The surface in question, on a cell wall hydrolase (autolysin) from Cyanobacteriota, poses a mixed chemical problem. Positively charged arginines lie among aromatic and aliphatic side chains on short strands and loops, so a binder has to accommodate charge, nonpolar surface and exposed backbone together. The binder here is an antibody Fv. All structures and binding outcomes are predictions drawn from modelled interfaces, not measurements.

Target sequence: MRRRGKQWGGFILTLMAVLMLASPAQAQRTRVIQAPAPYNACNLRSAGGIQYRVVGTFRNGVAVTLLGESGRGWYRVQVGEEIGWMARQCLGL

Starting design: VH: QVQLVESGGGVVQPGGSLRLSCAASGFTFSSSAMHWVRQVPGKGLEWVAIIDADGEDIYYADSVQGRFTISRDNSKKTLFLRMNSLRAEDTAVYYCAKNRFPDYVSEYWGQGTLVTVSS VL: DIQMTQSPSTLSASVGDRVTITCRASQGISSYLAWYQQKPGKAPKLLIYKASTLQSGVPSRFSGSGSGTEFTLTITSLQPEDFATYYCQQYVQGWTFGQGTKVEIK

Folding the sequences together gives this model.
């Protein structure tokens, strides 16, 4: 009888590492672009405000990562390889 | 259908004050940013100010900063522009405009109200 | 600031003509450009945004093209109601209008 749980420690560690990478903190940082109806896209800007330069336009459903900085209804985000600021209306916030 | 009706224009001396109003209908006013844009008679267009839906984000053209105040009353569906320390170069037709999100272009315009600053 | 320069300042045309108006930005604005039409005594009307997207209700004879610093508005078959002044506007950073192009009947 050589079916001991010795290999199960490796599977448990792998599962726990995957779960730790998918922690609630990571899920809370991930949003999708959701422009208010009837609009279907949002702008990414160089700083938090409608006066700042538009650096890109992204359609509803595109994934967004919140980077932690915010103020006056603007959030610092990553969209694909681009980093910038997005209005709260675009993030369901 | 979107309707915007400006009022409150008139003749005023330099250094004087006026308050413009814009009555809005045909869209959800409380969800839209709003612009003021002006035009000297016979001349081109100049953007003046913007206010976001909640009244939290407000920006002015440099030419009016510190003298003009944009505001809104969402319960009355009304946009305002208070103009203080008026100058001859402020003479224009003043338009209110409904913003197009997320582009921030002037999607629908009122008919305008004339402000004349003369001594 | 981003300056917008239109050409020509005035254009004479006949009904049925193809009309092209040019707008130049002093620096790159990507495709964040709008076109407006204004008839005498009336407010401006949005025609095109994002350089080439027609606003709802705008006839298909209007089209926009360009990116970066050079943009055009084209009317493929001029109608009597198209005699007006046309303005471009950049909105990549702030809001700046061109000086306008008046389209007059020949």
């Amino acid at each position: 009888m050589r079916r001991r749980g010795k290999q199960w420690g490796g599977f448990i560690l792998t599962l726990m590492a995957v779960l730790m990478l998918a922690s609630p903190a990571q899920a809370q940082r991930t949003r999708v672009i959701q422009a208010p109806a009837p609009y279907n896209a949002c702008n990414l800007r160089s700083a938090g405000g409608i006066q700042y330069r538009v650096v890109g336009t992204f359609r509803n459903g595109v994934a967004v990562t919140l980077l932690g900085e915010s103020g006056r209804g603007w959030y610092r985000v990553q969209v694909g390889e681009e980093i910038g600021w997005m209005a709260r209306q675009c993030l369901g916030l | 259908q979107v309707q915007l009706v400006e009022s409150g224009g008139g003749v005023v001396q330099p250094g004087g004050s006026l308050r413009l109003s814009c009555a809005a209908s045909g869209f959800t006013f409380s969800s839209s940013a709003m612009h003021w844009v002006r035009q000297v008679p016979g001349k081109g267009l100049e953007w003046v100010a913007i206010i976001d839906a909640d009244g939290e984000d407000i920006y002015y053209a440099d030419s009016v900063q510190g003298r003009f105040t944009i505001s809104r009353d969402n319960s009355k569906k009304t946009l305002f522009l208070r103009m203080n320390s008026l100058r001859a170069e402020d003479t224009a037709v003043y338009y209110c405009a409904k913003n197009r999100f997320p582009d921030y272009v002037s999607e629908y315009w009122g008919q305008g109200t004339l402000v004349t600053v003369s001594s | 600031d981003i300056q917008m320069t239109q050409s020509p300042s005035t254009l004479s045309a006949s009904v049925g003509d193809r009309v092209t108006i040019t707008c130049r930005a002093s620096q790159g604005i990507s495709s964040y450009l709008a076109w407006y039409q204004q008839k005498p005594g009336k407010a401006p009307k949005l025609l095109i945004y994002k350089a080439s997207t027609l606003q709802s209700g705008v006839p298909s004879r209007f089209s926009g093209s360009g990116s970066g610093t050079e943009f055009t508005l084209t009317i493929t078959s001029l109608q009597p109601e198209d005699f007006a002044t046309y303005y471009c506007q950049q909105y990549v950073q702030g809001w700046t209008f061109g000086q306008g192009t008046k389209v007059e009947i020949k």

Numbering is sequential along each chain. Binder residues are marked VH or VL, and unmarked residues belong to the target. At the start, CDR-H3 lies against Tyr39 and the Ala41–Asn43 strand, CDR-H2 reaches Ile50, Trp74 and Arg88, and the light chain covers Arg53, Val54 and Thr57. Each design is compared with the working design, the best one so far.

VL Q93E changes a CDR-L3 glutamine that rests against Arg53. The variant is predicted to bind about as well as the start and is not retained. The glutamate forms a salt bridge with Arg53, while VL Tyr32 loses its hydrogen bond to the Thr57 backbone. The cost of desolvating the charges may cancel their attraction.

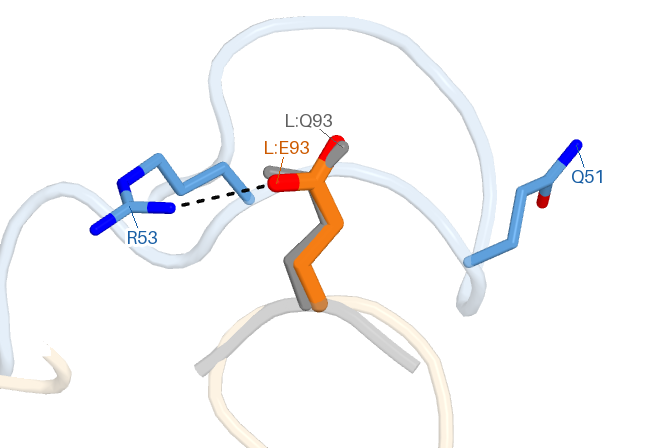
VL Q93E near Gln51 and Arg53, with the old side chain in gray, the new one in orange and target residues in blue. In every panel, a dashed line is a polar contact in that particular model; only those that persist from model to model count as bonds in the text.

VH R100Y + VL V92Y replaces an arginine lying against Tyr39 and a valine that contacts Arg53 and Val54, pairing with the latter backbone to backbone. The model estimates that binding falls sharply. It cannot place this binder reliably, so neither substitution can be blamed through its contacts.

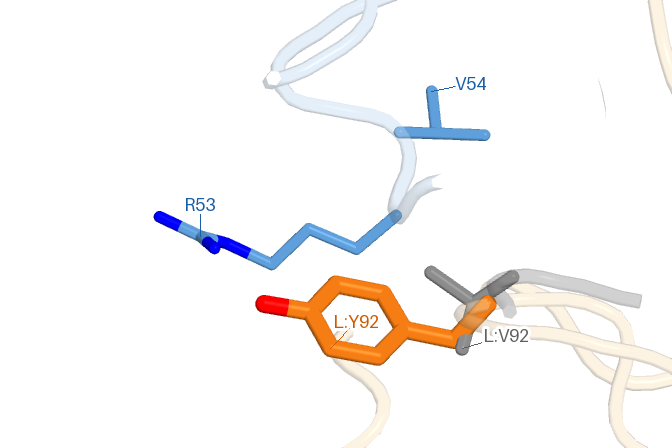
VL V92Y with target Arg53 and Val54.

VL Y32G + Y91F alters two tyrosines. The first covers Val54 and hydrogen-bonds to Thr57, and the second only grazes Val54. For this binder, the pair is predicted to hinder binding severely. Neither new residue holds a stable contact. Losing the ring and hydroxyl of VL Tyr32 is a plausible cause, though it is not tested alone.

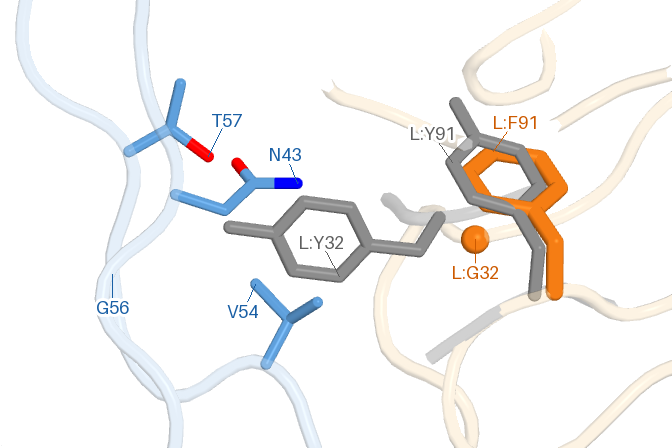
VL Y32G + Y91F with target Asn43, Val54, Gly56 and Thr57.

VH I50L + P102S changes an isoleucine touching the target's Ile50 and a proline that sits on Ala41, Cys42 and Asn43, with a backbone hydrogen bond to Asn43. The computed result is a large loss of affinity. The leucine keeps its contact and the serine keeps the hydrogen bond, but the proline's packing disappears, as does the bond from VL Tyr32 to the Thr57 backbone. New contacts from VH Phe101 and VH Glu107 apparently cannot compensate, perhaps because the loop needs the proline's rigidity.

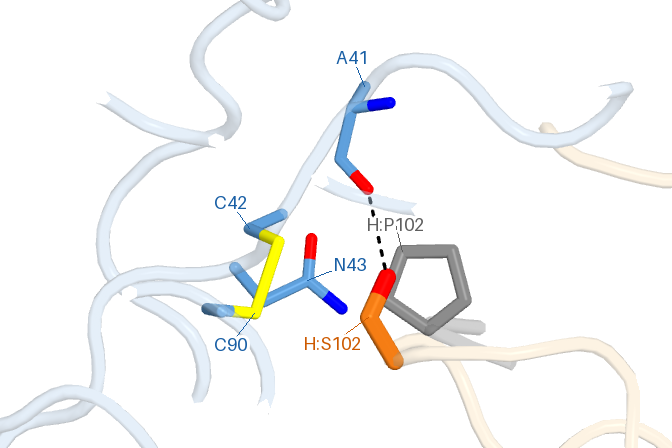
VH P102S with target Ala41, Cys42, Asn43 and Cys90.

VL W95F shrinks a CDR-L3 aromatic residue that leans on Ile50. Predicted affinity rises above that of the start, and this becomes the working design. Phenylalanine still meets Ile50, and VL Tyr32 loses its bond to the Thr57 backbone. The contacts do not explain the gain, although a smaller ring may fit more easily.

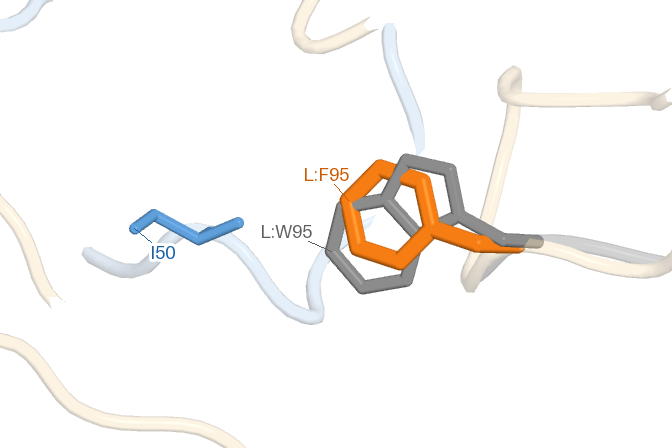
VL W95F with target Ile50.

VL Q93E is next made on this background, where the glutamine still touches Arg53. The variant is expected to bind about the same and is set aside. The salt bridge to Arg53 forms again, suggesting that this ion pair is worth little more than the neutral contact.

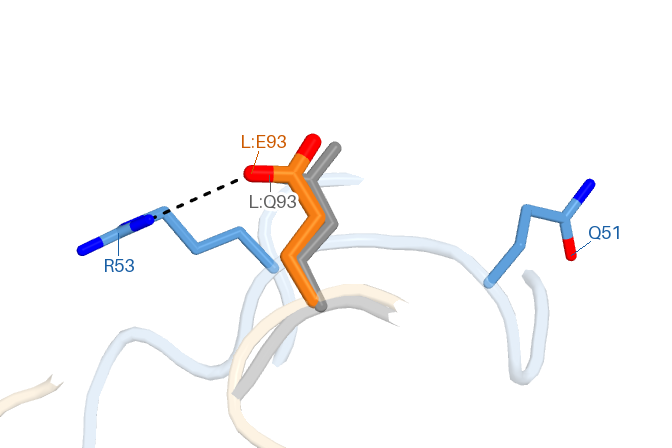
VL Q93E with target Gln51 and Arg53.

VH A33E + VL Q93E combines that substitution at the Arg53 contact with one at a CDR-H1 alanine that has no lasting contact. The model estimates stronger binding, and both are carried forward. VH Glu33 forms a salt bridge with Arg45, and the pose shifts, bringing VL Glu93 against Tyr52. VH Thr28 and VH Ser31 now engage the Ala37–Tyr39 loop, while VH Lys98 and VH Arg100 release Tyr39. Since VL Q93E alone is neutral, the new pairing with Arg45 is the likelier driver, though the two substitutions may cooperate.

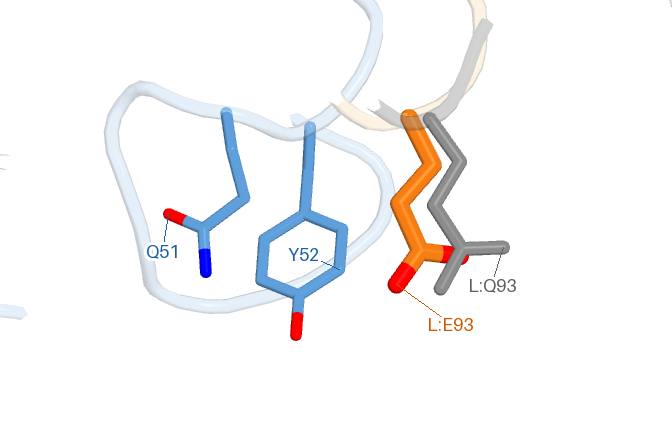
VL Q93E with target Gln51 and Tyr52, the old binder superposed on the new pose.

VH F101N + P102R alters the tip of CDR-H3. In the shifted pose, the phenylalanine contacts Tyr39, Ala41, Asn43 and Thr57, and the proline touches Thr57 and bonds through its backbone to Asn43. The pair is predicted to hinder binding greatly. The asparagine retains only Tyr39, the arginine just brushes Thr57, and the Asn43 hydrogen bond is gone. Flexible polar side chains seem unable to replace the close fit of the rings.

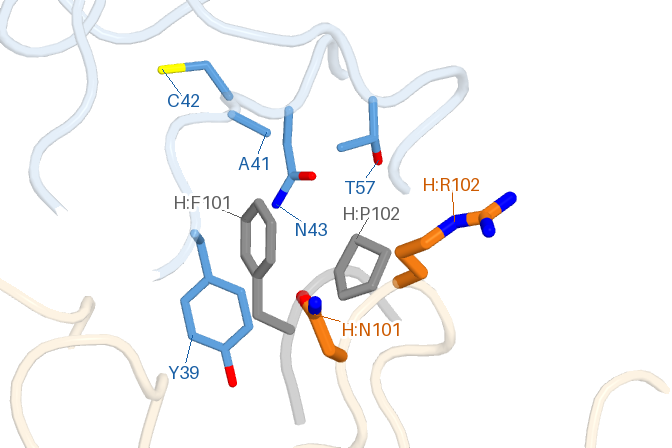
VH F101N + P102R with target Tyr39, Ala41, Cys42, Asn43 and Thr57.

VL Y91N + V92T replaces a tyrosine at the fringe of Arg53 and a valine paired with the Arg53 backbone. The prediction is a loss of affinity. Both interactions survive and the threonine adds packing on Arg53, but VH Ser31 loses Tyr39 and VH Asp52 loses Ile50. The local contacts offer no explanation, so the effect may be indirect, through the shape of CDR-L3.

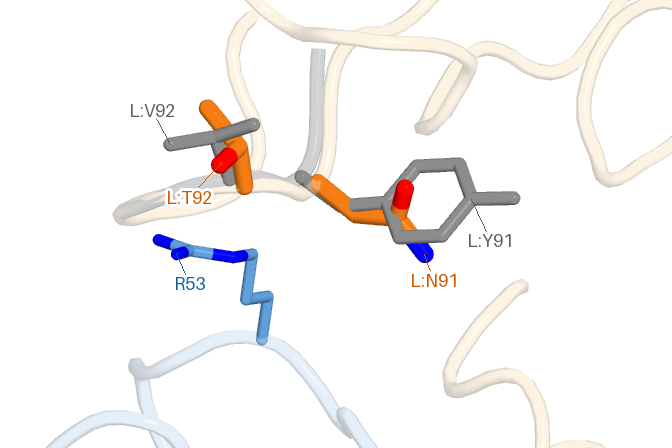
VL Y91N + V92T with target Arg53.

VH D57H changes a CDR-H2 aspartate that forms a salt bridge with Arg72 and both touches and hydrogen-bonds to Trp74 and Ile50, the latter at its backbone. Predicted affinity stays level with the working design, which is kept. Histidine gives up the salt bridge and the backbone bond, but keeps Trp74, adds contact with Gly73 and hydrogen-bonds to Gln89. These changes appear to balance.

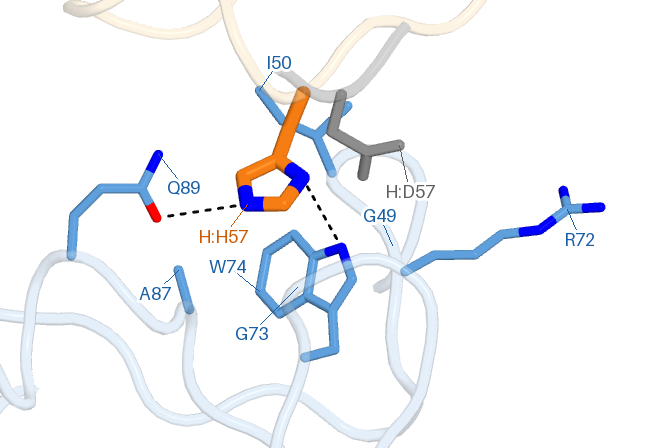
VH D57H with target Gly49, Ile50, Arg72, Gly73, Trp74, Ala87 and Gln89.

VH F101Y adds a hydroxyl to the ring that sits among Tyr39, Ala41, Asn43 and Thr57. This variant is predicted to bind far more weakly. The tyrosine hydrogen-bonds to the Ala41 backbone but no longer packs against that residue, and VH Pro102 loses its backbone bond to Asn43. The site probably has no room for the hydroxyl unless the loop moves, so an added hydrogen bond comes at a high price.

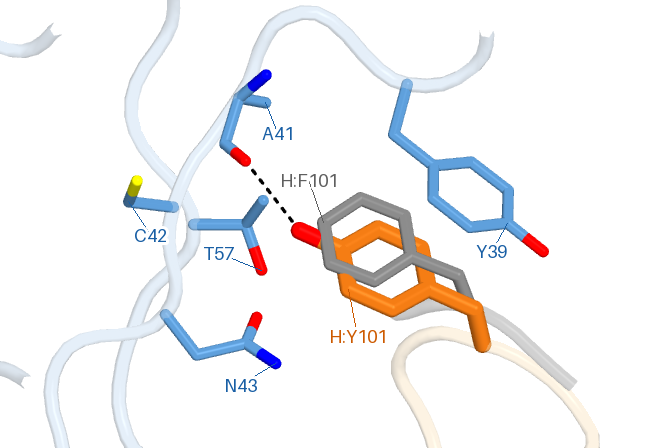
VH F101Y with target Tyr39, Ala41, Cys42, Asn43 and Thr57.

VH E56D + R100Y shortens a glutamate that pairs with Arg88 and hydrogen-bonds to Gln89, and replaces an arginine that now has no regular target contact. The model estimates diminished binding. The aspartate preserves both interactions and the tyrosine gains none, leaving the loss unexplained by contacts.

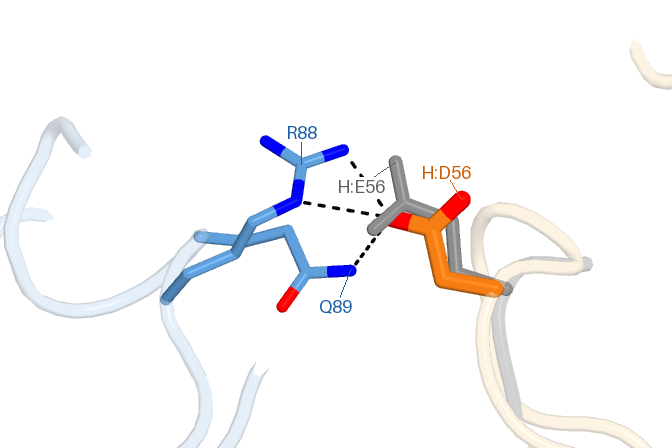
VH E56D with target Arg88 and Gln89.

VH I51E + VL Y32I changes an isoleucine in marginal contact with Ile50 and a tyrosine that now lies on Arg53 and bonds to the Val54 backbone. The pair is predicted to impair binding heavily. The glutamate finds no partner, and VL Ile32 touches only Val54. Heavy-chain contacts with Tyr39, Ile50 and Gln89 also drop away. Either the missing tyrosine or a charge at a normally inward-facing VH position could be responsible.

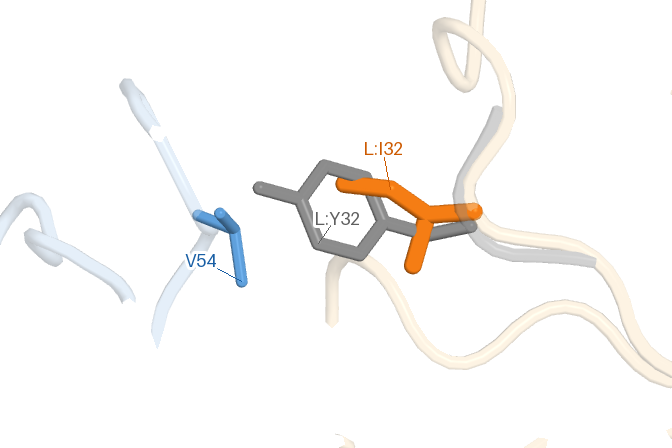
VL Y32I with target Val54, the old binder superposed on the new pose.

VH D52G + P102Y replaces an aspartate resting on Ile50 and the proline that meets Asn43 and Thr57. The computed result is lower affinity. The glycine scarcely reaches Ile50, and the tyrosine keeps only Thr57. VH Phe101 takes over the backbone bond to Asn43 but leaves Thr57, which suggests that CDR-H3 settles into a less favorable arrangement.

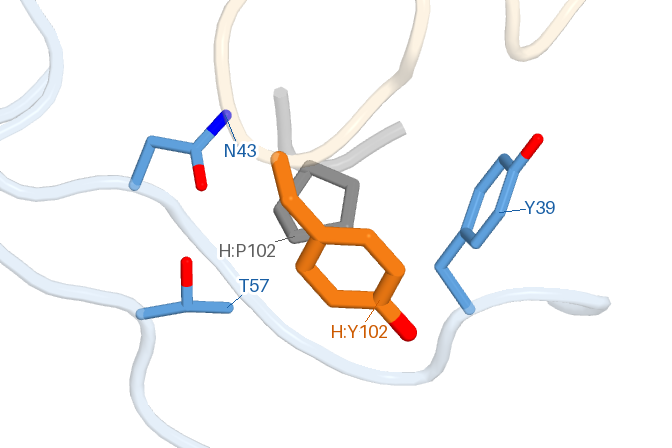
VH P102Y with target Tyr39, Asn43 and Thr57.

VH D54Y + S106V changes an aspartate that touches and hydrogen-bonds to Gln89 and a CDR-H3 serine with no persistent contact. Predicted affinity rises above that of the working design, and both are carried forward. The tyrosine lies against Gln89 without the hydrogen bond, and the valine stays clear of the target. VH Tyr104 gains a bond to the Ile50 backbone, while VL Phe95 loses Gln51. Broader packing or better loop support could account for the gain, but the two substitutions are not separated.

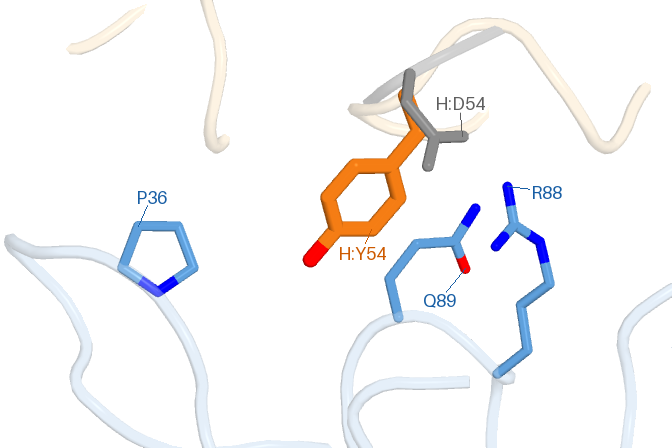
VH D54Y with target Pro36, Arg88 and Gln89.

VH S31N + E33A alters a serine that bonds to the Ala37 backbone and touches Tyr39, and a glutamate that pairs with Arg45 and contacts Ile50. The variant is expected to bind more weakly. The alanine loses both partners and the pose shifts: VH Asn31 bonds through its backbone to Gln89, and VH Lys98 and VH Arg100 return to Tyr39. This is consistent with the Arg45 salt bridge anchoring the preferred pose.

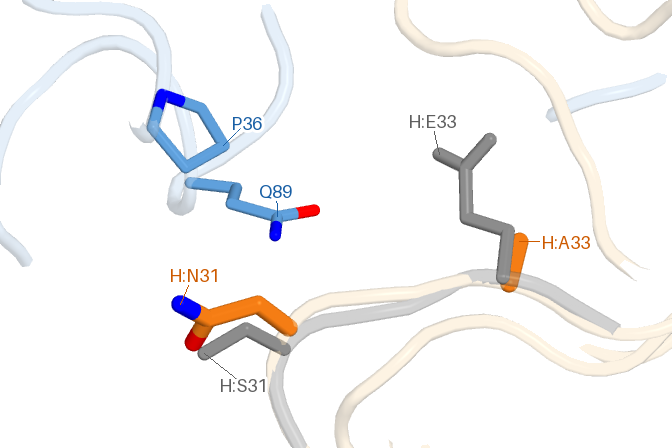
VH S31N + E33A with target Pro36 and Gln89, the old binder superposed on the new pose.

VH S31N + Y104D changes the same serine beside Ala37 and Tyr39, together with a tyrosine that covers Arg45, Ile50 and Val54 and hydrogen-bonds to Arg45 and the Ile50 backbone. The model estimates no real change in binding, and the working design stands. The asparagine spreads across Pro36 to Tyr39, bonding to the backbone, while the aspartate trades the tyrosine's contacts for a salt bridge with Arg45. Gains and losses may offset each other. The tolerance of VH S31N here further implicates VH E33A in the preceding loss.

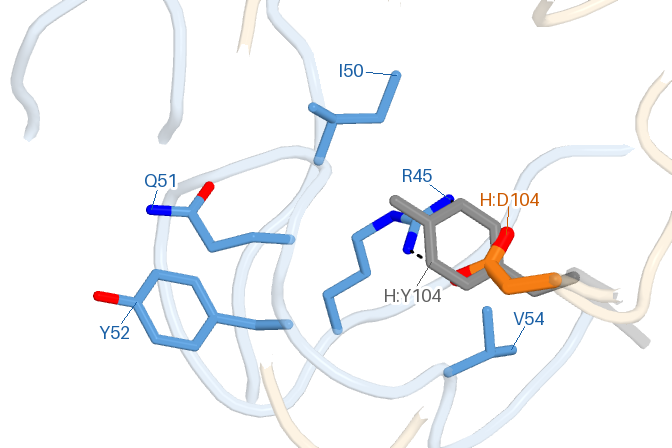
VH Y104D with target Arg45, Ile50, Gln51, Tyr52 and Val54.

The best design overall carries VH A33E + D54Y + S106V and VL Q93E + W95F. It has a confidently modelled interface and is predicted to bind far better than the start.

Final design: VH: QVQLVESGGGVVQPGGSLRLSCAASGFTFSSSEMHWVRQVPGKGLEWVAIIDAYGEDIYYADSVQGRFTISRDNSKKTLFLRMNSLRAEDTAVYYCAKNRFPDYVVEYWGQGTLVTVSS VL: DIQMTQSPSTLSASVGDRVTITCRASQGISSYLAWYQQKPGKAPKLLIYKASTLQSGVPSRFSGSGSGTEFTLTITSLQPEDFATYYCQQYVEGFTFGQGTKVEIK

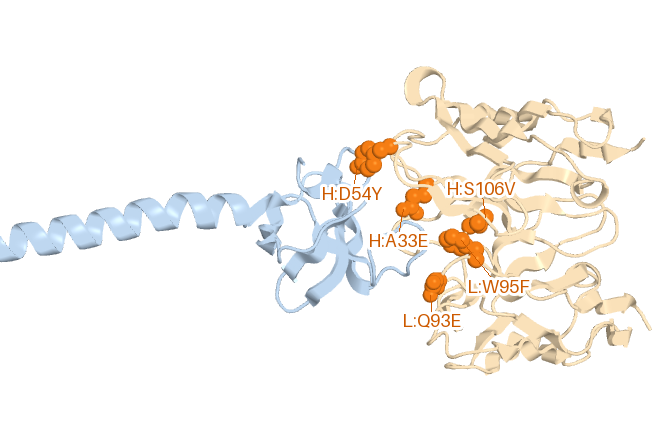
The whole final complex, with the target in pale blue, the binder in pale orange and side chains that differ from the start as orange spheres.

The predictions favor an acidic side chain at VH 33 facing Arg45, and phenylalanine followed by proline at VH 101 and 102, where the loop meets Tyr39, Ala41, Asn43 and Thr57. They also favor keeping VL Tyr32 against Arg53 and Val54, although it and the proline are only ever replaced in paired substitutions. Phenylalanine is preferred to tryptophan at VL 95. Toward Arg88 and Gln89, the best design presents VH Glu56 and VH Tyr54, the latter introduced together with VH Val106. There is more latitude at VH 57, which accepts histidine beside Trp74, and at VH 31 and 104 when changed together.

The predictions argue against polar additions at VH 101, even a single hydroxyl, and against removing the charge at VH 33. Complementary charge does not pay everywhere, since a salt bridge to Arg53 brings no computed gain. New polar contacts appear most useful when they leave the CDR-H3 rings and the backbone bond to Asn43 in place.